Designing a nanobody against a DUF952 domain-containing protein from Micromonospora

Target sequence: MKLYHFTCSDAARLIERCGHLLPYPQVQLDGRKLVWFTDLEAPNRATLGLTSIRLHCDRMEYRVTVDVDAIRWVQYARQFTGRDRRRALSLNEAPGALPLHWLVLAEPVPVIAVERAR

Starting nanobody, numbered sequentially like the target: QVQLQESGGGLVQAGGSLRLSCAASGSILGIELMDWDRQAPGKQRELVATIIVYLEPKYADSVKGRFTISRDNAKNTVYLQMNSLKPEDTAVYYCNAFIIDEDGNLRNYWGQGTQVTVSS

The predicted pose of the binder on its target:
């Protein structure tokens, strides 16, 4: 299925250099390496949970398109227990987030396109 | 903050070998890609070798079979083993990396360069 990843210029340059989305260590998930997607073609920052003031760039600058089978985040998150579960659930609670539209993979993903989204 | 430092350059006779090192230091959560580029006098900078997490290394055609890129993740260091050196390999060699800091931010970094001179 077609899925989308939204990011900023340095990450987009990396993706163009290697032709792939690479698994990315997740600070909130104890360094677990994931690639994140949405099935929303034109989401906003809130629906993706991209509202933190700690981000150094606007992760809505570029849209990356892939065609893969990925795991729904809410299904993937069922594996977590204890502290890891609480951390995973905190991601779902960002204001305006739509975590039912989030998908993940733990492996490199070939990209179809990298396009400026704004 | 993250810094890259190249080392291992110098003067060598044609047919000789050198090993370059690029050490990354600072607040590092992960390194996604590291390159070696080079720039000879009066020429444009060119990509020499690339090492990417999960993927096979890539090389410029001019160095295939002579140069080998490798990494030591425990030391956040990338190496370029340069064998069968030619005068045409004379250049300043730069390392470049895409690094994720401990806040989860991905940025591109460059080293200051190290000189390699291959004499006839």
């Amino acid at each position: 299925m077609k899925l989308y990843h939204f990011t900023c210029s340095d990450a987009a340059r990396l993706i163009e250099r290697c032709g792939h989305l690479l698994p990315y260590p997740q600070v909130q998930l104890d360094g677990r390496k994931l690639v994140w997607f949405t099935d929303l073609e034109a989401p906003n920052r809130a629906t993706l949970g991209l509202t933190s003031i700690r981000l150094h760039c606007d992760r809505m600058e570029y849209r990356v398109t892939v065609d893969v089978d990925a795991i729904r985040w809410v299904q993937y998150a069922r594996q977590f227990t204890g502290r890891d579960r609480r951390r995973a659930l905190s991601l779902n609670e960002a204001p305006g987030a739509l975590p039912l539209h989030w998908l993940v993979l733990a492996e490199p993903v070939p990209v179809i396109a990298v396009e400026r989204a704004r | 903050q993250v810094q890259l430092q190249e080392s291992g350059g110098g003067l060598v006779q044609a047919g000789g070998s050198l090993r370059l090192s690029c050490a990354a230091s600072g607040s590092i959560l992960g390194i996604e890609l590291m390159d070696w580029d080079r720039q000879a006098p009066g020429k444009q900078r060119e990509l020499v070798a690339t090492i990417i997490v999960y993927l096979e290394p890539k090389y410029a055609d001019s160095v295939k079979g002579r140069f080998t890129i490798s990494r030591d993740n425990a030391k956040n260091t990338v190496y370029l083993q340069m064998n069968s050196l030619k005068p045409e390999d004379t250049a300043v060699y730069y390392c470049n990396a895409f690094i994720i800091d401990e806040d989860g931010n991905l940025r591109n970094y460059w080293g200051q360069g190290t000189q390699v001179t291959v004499s006839s």

All structures and binding effects described here are computed, not measured.

Trial 1. What does L106A+R107Y do to the starting design, the current lead? In the binder's CDR3, Leu106 rests against target Ala11 and Leu14 and hydrogen-bonds through its backbone to target His56, which Arg107 also touches. Prediction: The modelled interaction gets much weaker, with no reliable placement on the target. Alanine may be too small to cover the hydrophobic patch, though the two changes are not separated.

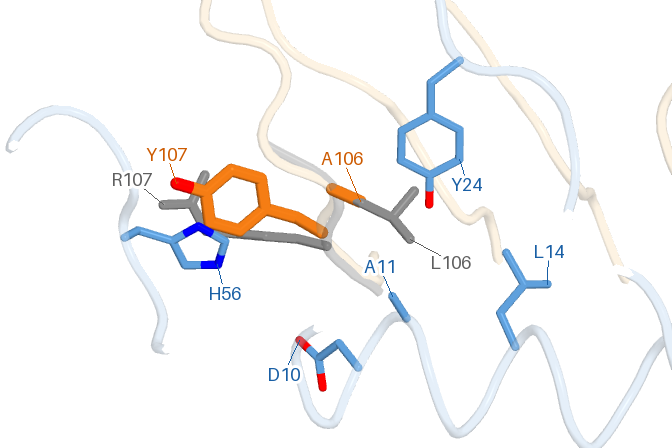
L106A+R107Y near target Ala11, Leu14 and His56, with old side chains gray, new ones orange and target residues blue. These views use one predicted model apiece and draw its polar contacts as dashes; the description keeps to bonds found in a majority of the models.

Trial 2. How does Y54R+L55V+L106E fare? In CDR2, binder Tyr54 lies against target Pro23 and Pro108, and binder Leu55 against target His20, while Leu106 covers target Ala11 and Leu14. Prediction: It comes out far behind, and its binding position is uncertain. Two charges replace side chains that met nonpolar surfaces, and the cost of stripping water from them is a plausible cause.

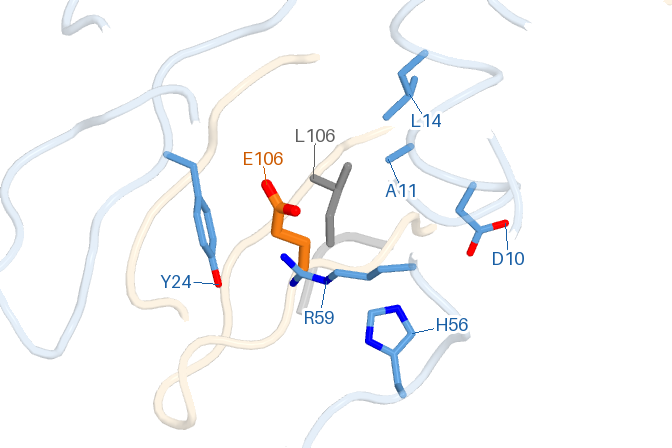
L106E near target Asp10, Ala11, Leu14 and His56.

Trial 3. What follows from I100Y+E102F+N105W, all in CDR3? Binder Ile100 contacts target Tyr24 and Pro25, Glu102 grazes target Val27, and Asn105 touches and hydrogen-bonds to target His56. Prediction: The design ranks lower, without a dependable pose. Three aromatic rings may crowd the loop, and tryptophan is unlikely to reproduce asparagine's hydrogen bond.

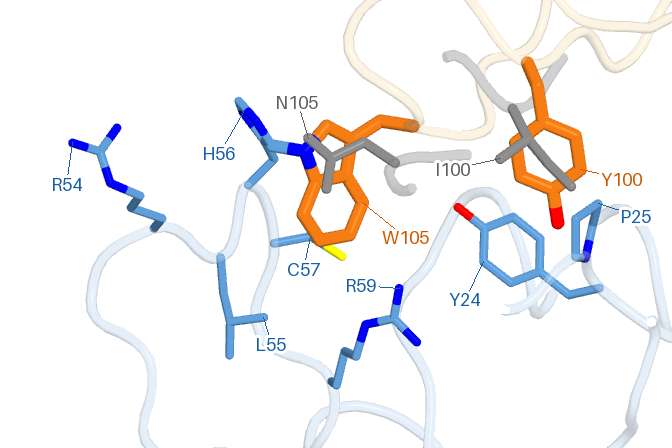
N105W and I100Y near target Tyr24, Pro25 and His56.

Trial 4. What about Y54M+F98H+G104W? Binder Tyr54 meets target Pro23 and Pro108. In CDR3, Phe98 lies against target Arg13 and Leu14, and the Gly104 backbone hydrogen-bonds to target Arg59. Prediction: The set is predicted to impair binding, and the complex is poorly defined. Histidine is more polar than phenylalanine, and tryptophan restricts a backbone that glycine leaves flexible. Either could contribute.

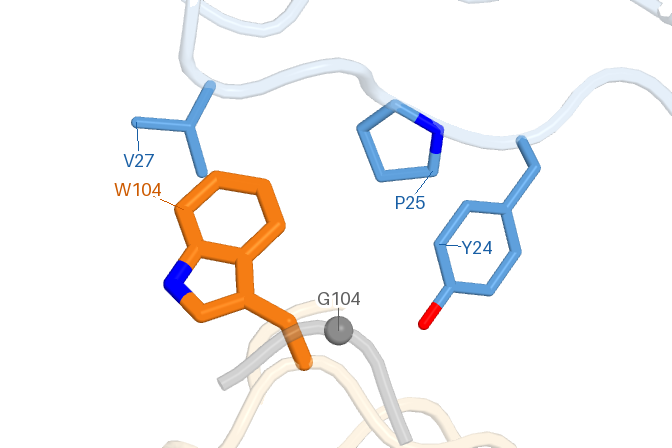
G104W near target Tyr24, Pro25 and Val27.

Trial 5. Where does L29I+I100E rank? Binder Leu29, in CDR1, touches target Pro25, and Ile100 touches target Tyr24 and Pro25. Prediction: Far lower, with no trustworthy arrangement of the two proteins. Glutamate is the likelier culprit, since it brings a charge to a surface of rings, whereas L29I keeps the same size and hydrophobic character.

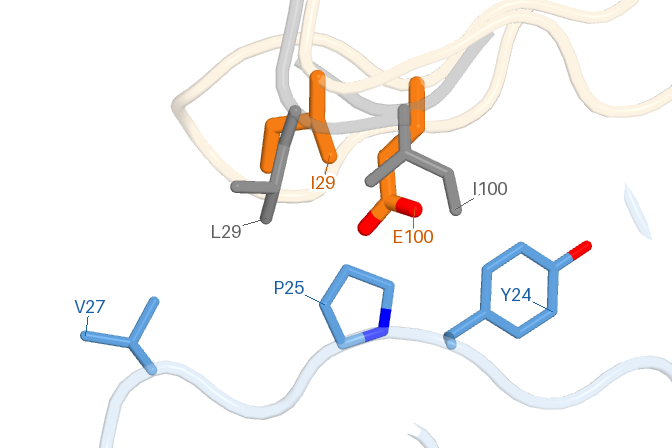
I100E and L29I near target Tyr24, Pro25 and Val27.

Trial 6. How does the binder respond to Y54M+F98M+N105Q? Its Tyr54 contacts target Pro23 and Pro108, Phe98 contacts target Arg13 and Leu14, and Asn105 hydrogen-bonds to target His56. Prediction: The modelled interaction weakens sharply and the pose is unresolved. Flexible methionine may replace the Phe98 ring poorly, or glutamine may overreach the hydrogen bond. The trial cannot tell these apart.

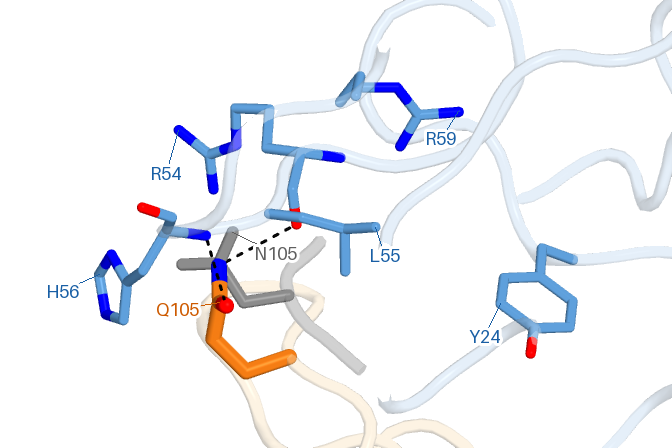
N105Q near target Arg54, His56 and Arg59.

Trial 7. What is the effect of L29I+Y54G? Binder Leu29 sits against target Pro25, and Tyr54 against target Pro23 and Pro108. Prediction: The design ranks about level, so the current lead stays. Ile29 keeps the Pro25 contact, Gly54 only brushes target Pro108, and binder Asn108 loses its backbone hydrogen bond to target Asp10. The Tyr54 ring seems dispensable, and tolerance of L29I points further toward I100E in trial 5.

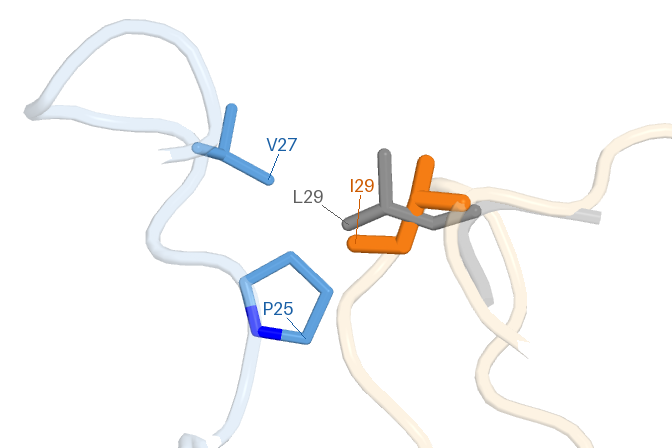
L29I near target Pro25 and Val27.

Trial 8. Does L55V+L106I alter the ranking? Binder Leu55 touches target His20, while Leu106 touches target Ala11 and Leu14 and makes a backbone hydrogen bond to target His56. Prediction: Hardly, and the current lead is kept. Ile106 retains both hydrophobic contacts but not the hydrogen bond. Val55 has no lasting partner, and binder Leu29 and Ile100 leave target Pro25. Set beside the alanine and glutamate variants, this suggests that hydrophobic bulk matters at binder position 106.

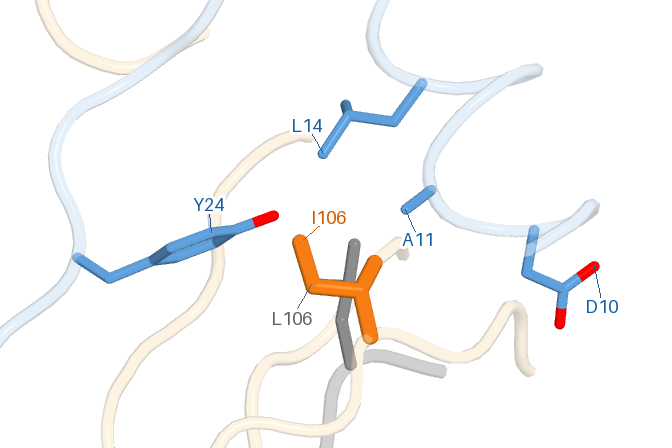
L106I near target Ala11, Leu14 and Tyr24.

Trial 9. What comes of L29I+I100P? Binder Leu29 and Ile100 both meet target Pro25, and Ile100 also meets target Tyr24. Prediction: The pair is predicted to impair binding severely, leaving no clear docking position. Because L29I was tolerated in trial 7, suspicion falls on proline, which constrains the backbone and may reshape CDR3.

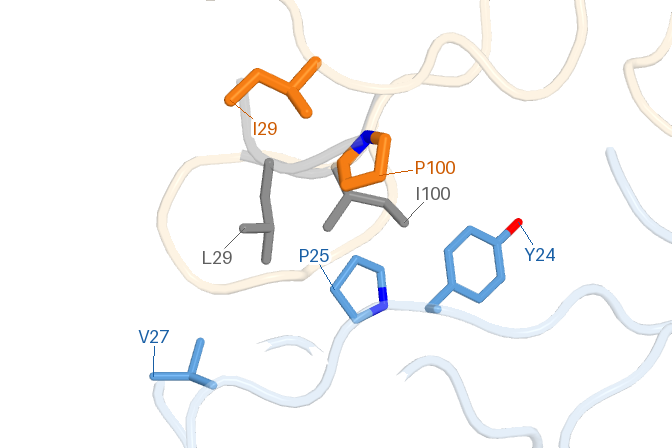
I100P and L29I near target Tyr24, Pro25 and Val27.

Trial 10. How does L33Q+I100W compare? Binder Leu33, in CDR1, rests on target Leu14, and Ile100 on target Tyr24 and Pro25. Prediction: It falls far behind, with no credible pose. Glutamine puts a polar group at a leucine-to-leucine contact, and tryptophan may be too large for the space isoleucine fills. Either or both could be responsible.

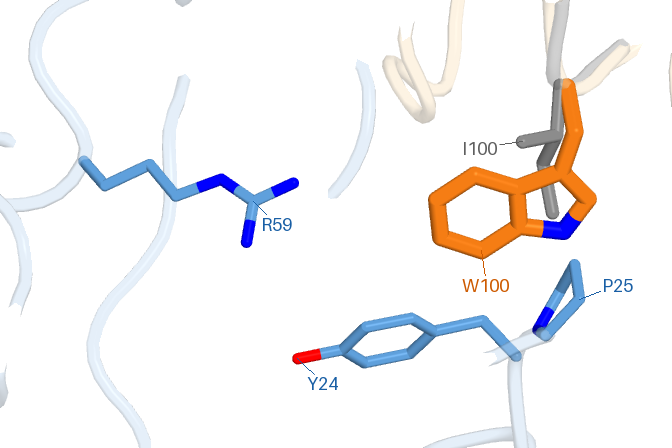
I100W near target Tyr24, Pro25 and Arg59.

Trial 11. What happens with P57T+N108Q? Binder Pro57, in CDR2, has no persistent target contact, and Asn108, in CDR3, hydrogen-bonds through its backbone to target Asp10. Prediction: The modelled interaction gets stronger, and this design becomes the current lead. Gln108 keeps that bond and adds one to target Arg13, probably through its longer reach. Thr57 stays clear of the target, although it could act through the loop's shape.

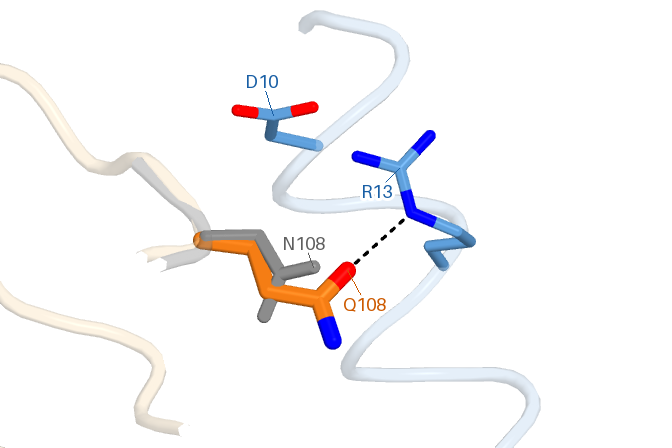
N108Q near target Asp10 and Arg13.

Trial 12. Where does I52V+R107Y stand? In the current lead, binder Ile52 of CDR2 contacts target Cys18, and Arg107 contacts target His56. Prediction: About even, so neither change is kept. Val52 touches target Cys18 and Leu22, and Tyr107 still meets His56. Binder Gly104 switches its backbone hydrogen bond from target Arg59 to Tyr24, while Asp103 loses a salt bridge to target Arg54 and Asn105 a hydrogen bond to that residue's backbone. Tolerance of R107Y here makes L106A the likelier problem in trial 1.

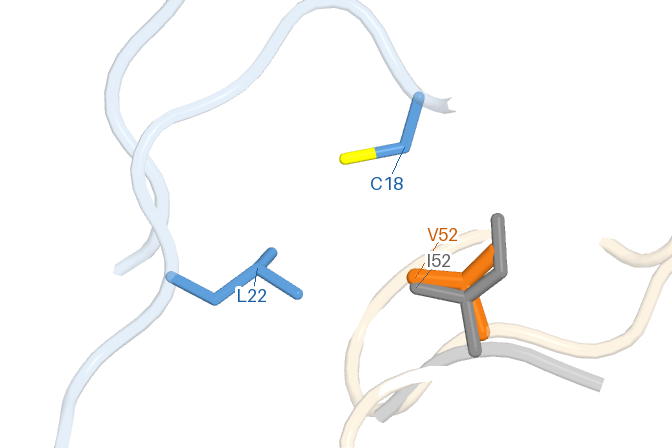
I52V near target Cys18 and Leu22.

Trial 13. What does L55T+R107N bring? Binder Leu55 now lies against target His20, Leu22 and Pro108, and Arg107 against target His56. Prediction: The design comes out behind. Thr55 makes no stable contact, while Asn107 stays against His56 and gains a hydrogen bond to it. Lost hydrophobic contact may contribute, but Val55 also disengaged in trial 8 without an evident penalty, so the contacts do not fully explain the drop.

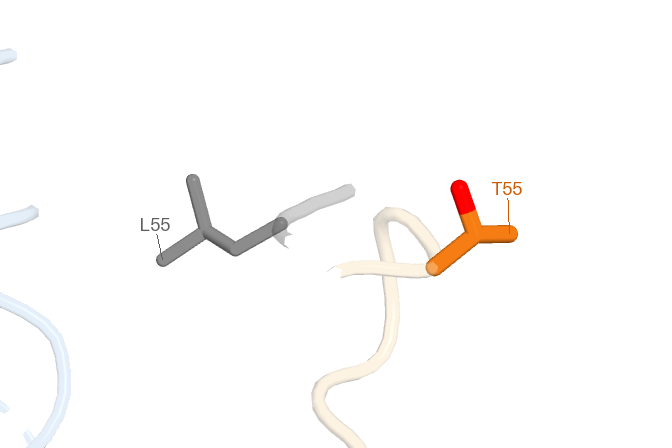
L55T with the earlier binder overlaid on the new pose, where no target residue is near enough to be drawn.

Trial 14. How does T50S+I100L turn out? Binder Thr50, in CDR2, hydrogen-bonds to target Arg17, and Ile100 touches target Tyr24. Prediction: It ranks lower. Ser50 keeps the hydrogen bond and Leu100 touches both Tyr24 and Pro25, so the contacts offer no explanation. Both changes remove a branch next to the backbone, which might have helped hold the loops in shape.

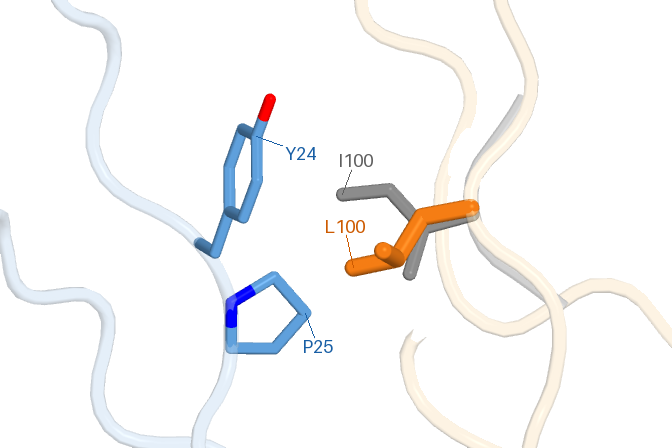
I100L near target Tyr24 and Pro25.

Trial 15. What results from E32Q+Q108N? Binder Glu32, in CDR1, lies against target Leu14 and Leu22. Gln108, which returns to asparagine, hydrogen-bonds to target Arg13 and, through its backbone, to Asp10. Prediction: The pair is predicted to improve binding and is carried into the current lead. Gln32 keeps its contacts, reaches target Tyr24 and hydrogen-bonds to the backbone of target Pro23. Binder Leu55 also picks up target Cys18. Asn108 keeps only the Asp10 bond, so the gain probably comes from Gln32, whose neutral amide suits nonpolar neighbours and can donate a hydrogen bond to a backbone carbonyl.

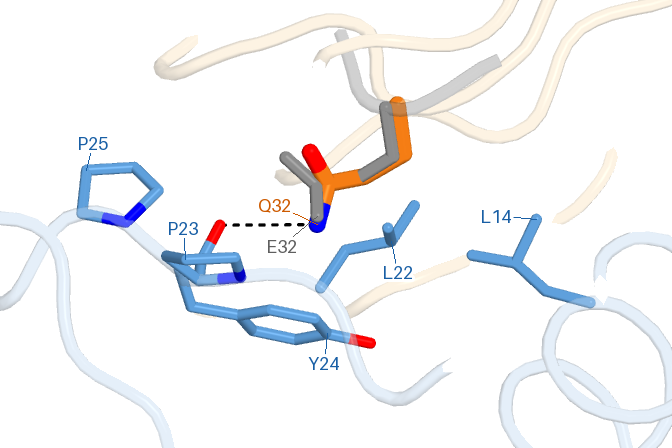
E32Q near target Leu14, Leu22, Pro23 and Tyr24.

Trial 16. What is the outcome of G30D+E56P+N108Q? Binder Gly30 in CDR1 and Glu56 in CDR2 have no regular target partners, and Asn108 makes its backbone hydrogen bond to target Asp10. Prediction: This design comes out ahead and takes over as the current lead. Asp30 touches target Pro25 and forms a salt bridge with target Lys33, Gln108 regains the bond to target Arg13, and binder Ile52 adds a contact with target Leu22. Pro56 stays off the target but may stiffen its loop. The new polar pairings are plausible contributors, though no change is isolated.

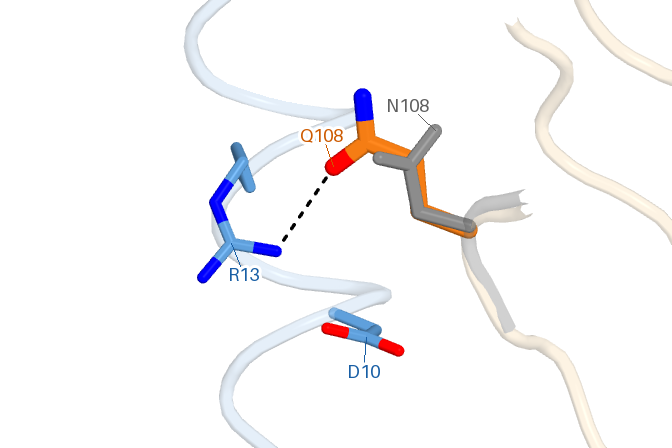
N108Q near target Asp10 and Arg13.

Trial 17. How does Q32M+Y54L+I100V perform? Binder Gln32 touches target Leu14, Leu22 and Tyr24 and hydrogen-bonds to the Pro23 backbone. Tyr54 meets target Pro23 and Pro108, and Ile100 meets target Tyr24 and Pro25. Prediction: The modelled interaction is essentially unchanged, and the current lead stands. Met32 keeps only Leu22 and Tyr24, while Leu54 and Val100 preserve their predecessors' contacts. Binder Leu55 trades target Cys18 for Pro108, and Gly104 loses its bond to target Arg59. Nonpolar contact may offset the missing hydrogen bonds, and valine retains isoleucine's branch next to the backbone.

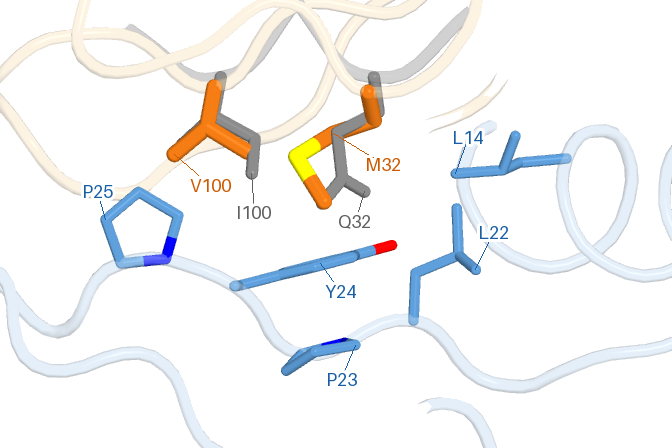
Q32M and I100V near target Leu14, Leu22, Pro23, Tyr24 and Pro25.

The best design overall comes from trial 16 and carries G30D+E32Q+E56P+P57T+N108Q. It ranks far higher than the start in the prediction, and its interface is modelled with confidence.

Final sequence: QVQLQESGGGLVQAGGSLRLSCAASGSILDIQLMDWDRQAPGKQRELVATIIVYLPTKYADSVKGRFTISRDNAKNTVYLQMNSLKPEDTAVYYCNAFIIDEDGNLRQYWGQGTQVTVSS

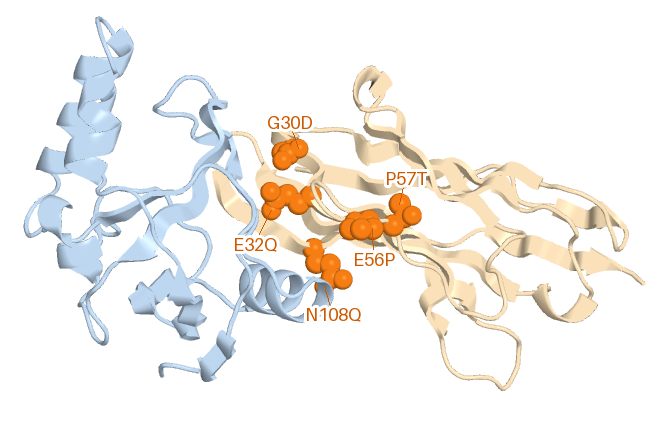
The whole final complex, with the target pale blue, the binder pale orange and side chains that differ from the start as orange spheres.

What does this target want from a binder? The predictions favor hydrophobic cover for target Ala11 and Leu14, supplied by binder Leu33, Phe98 and leucine or isoleucine at 106. Against target Tyr24 and Pro25, they favor a compact, branched side chain at binder position 100, either isoleucine or valine. Binder positions 29, 52, 54, 55 and 107 accept some substitution, with 54 tolerating even glycine.

Around this core, the predictions favor polar groups with specific partners. Binder Asp30 pairs with target Lys33, Gln32 with the target Pro23 backbone, and Gln108 with target Arg13 and Asp10. The best design also keeps binder Asp35 and Thr50 on target Arg17, Asp103 on target Arg54, and Asn105 on target His56.

The predictions disfavor designs with alanine or glutamate at binder position 106, or with glutamate, proline, an aromatic ring or even leucine at 100. Designs replacing Leu33, Phe98, Gly104 or Asn105 also rank lower. Every trial combines changes, so these are patterns across designs rather than proof about any single residue.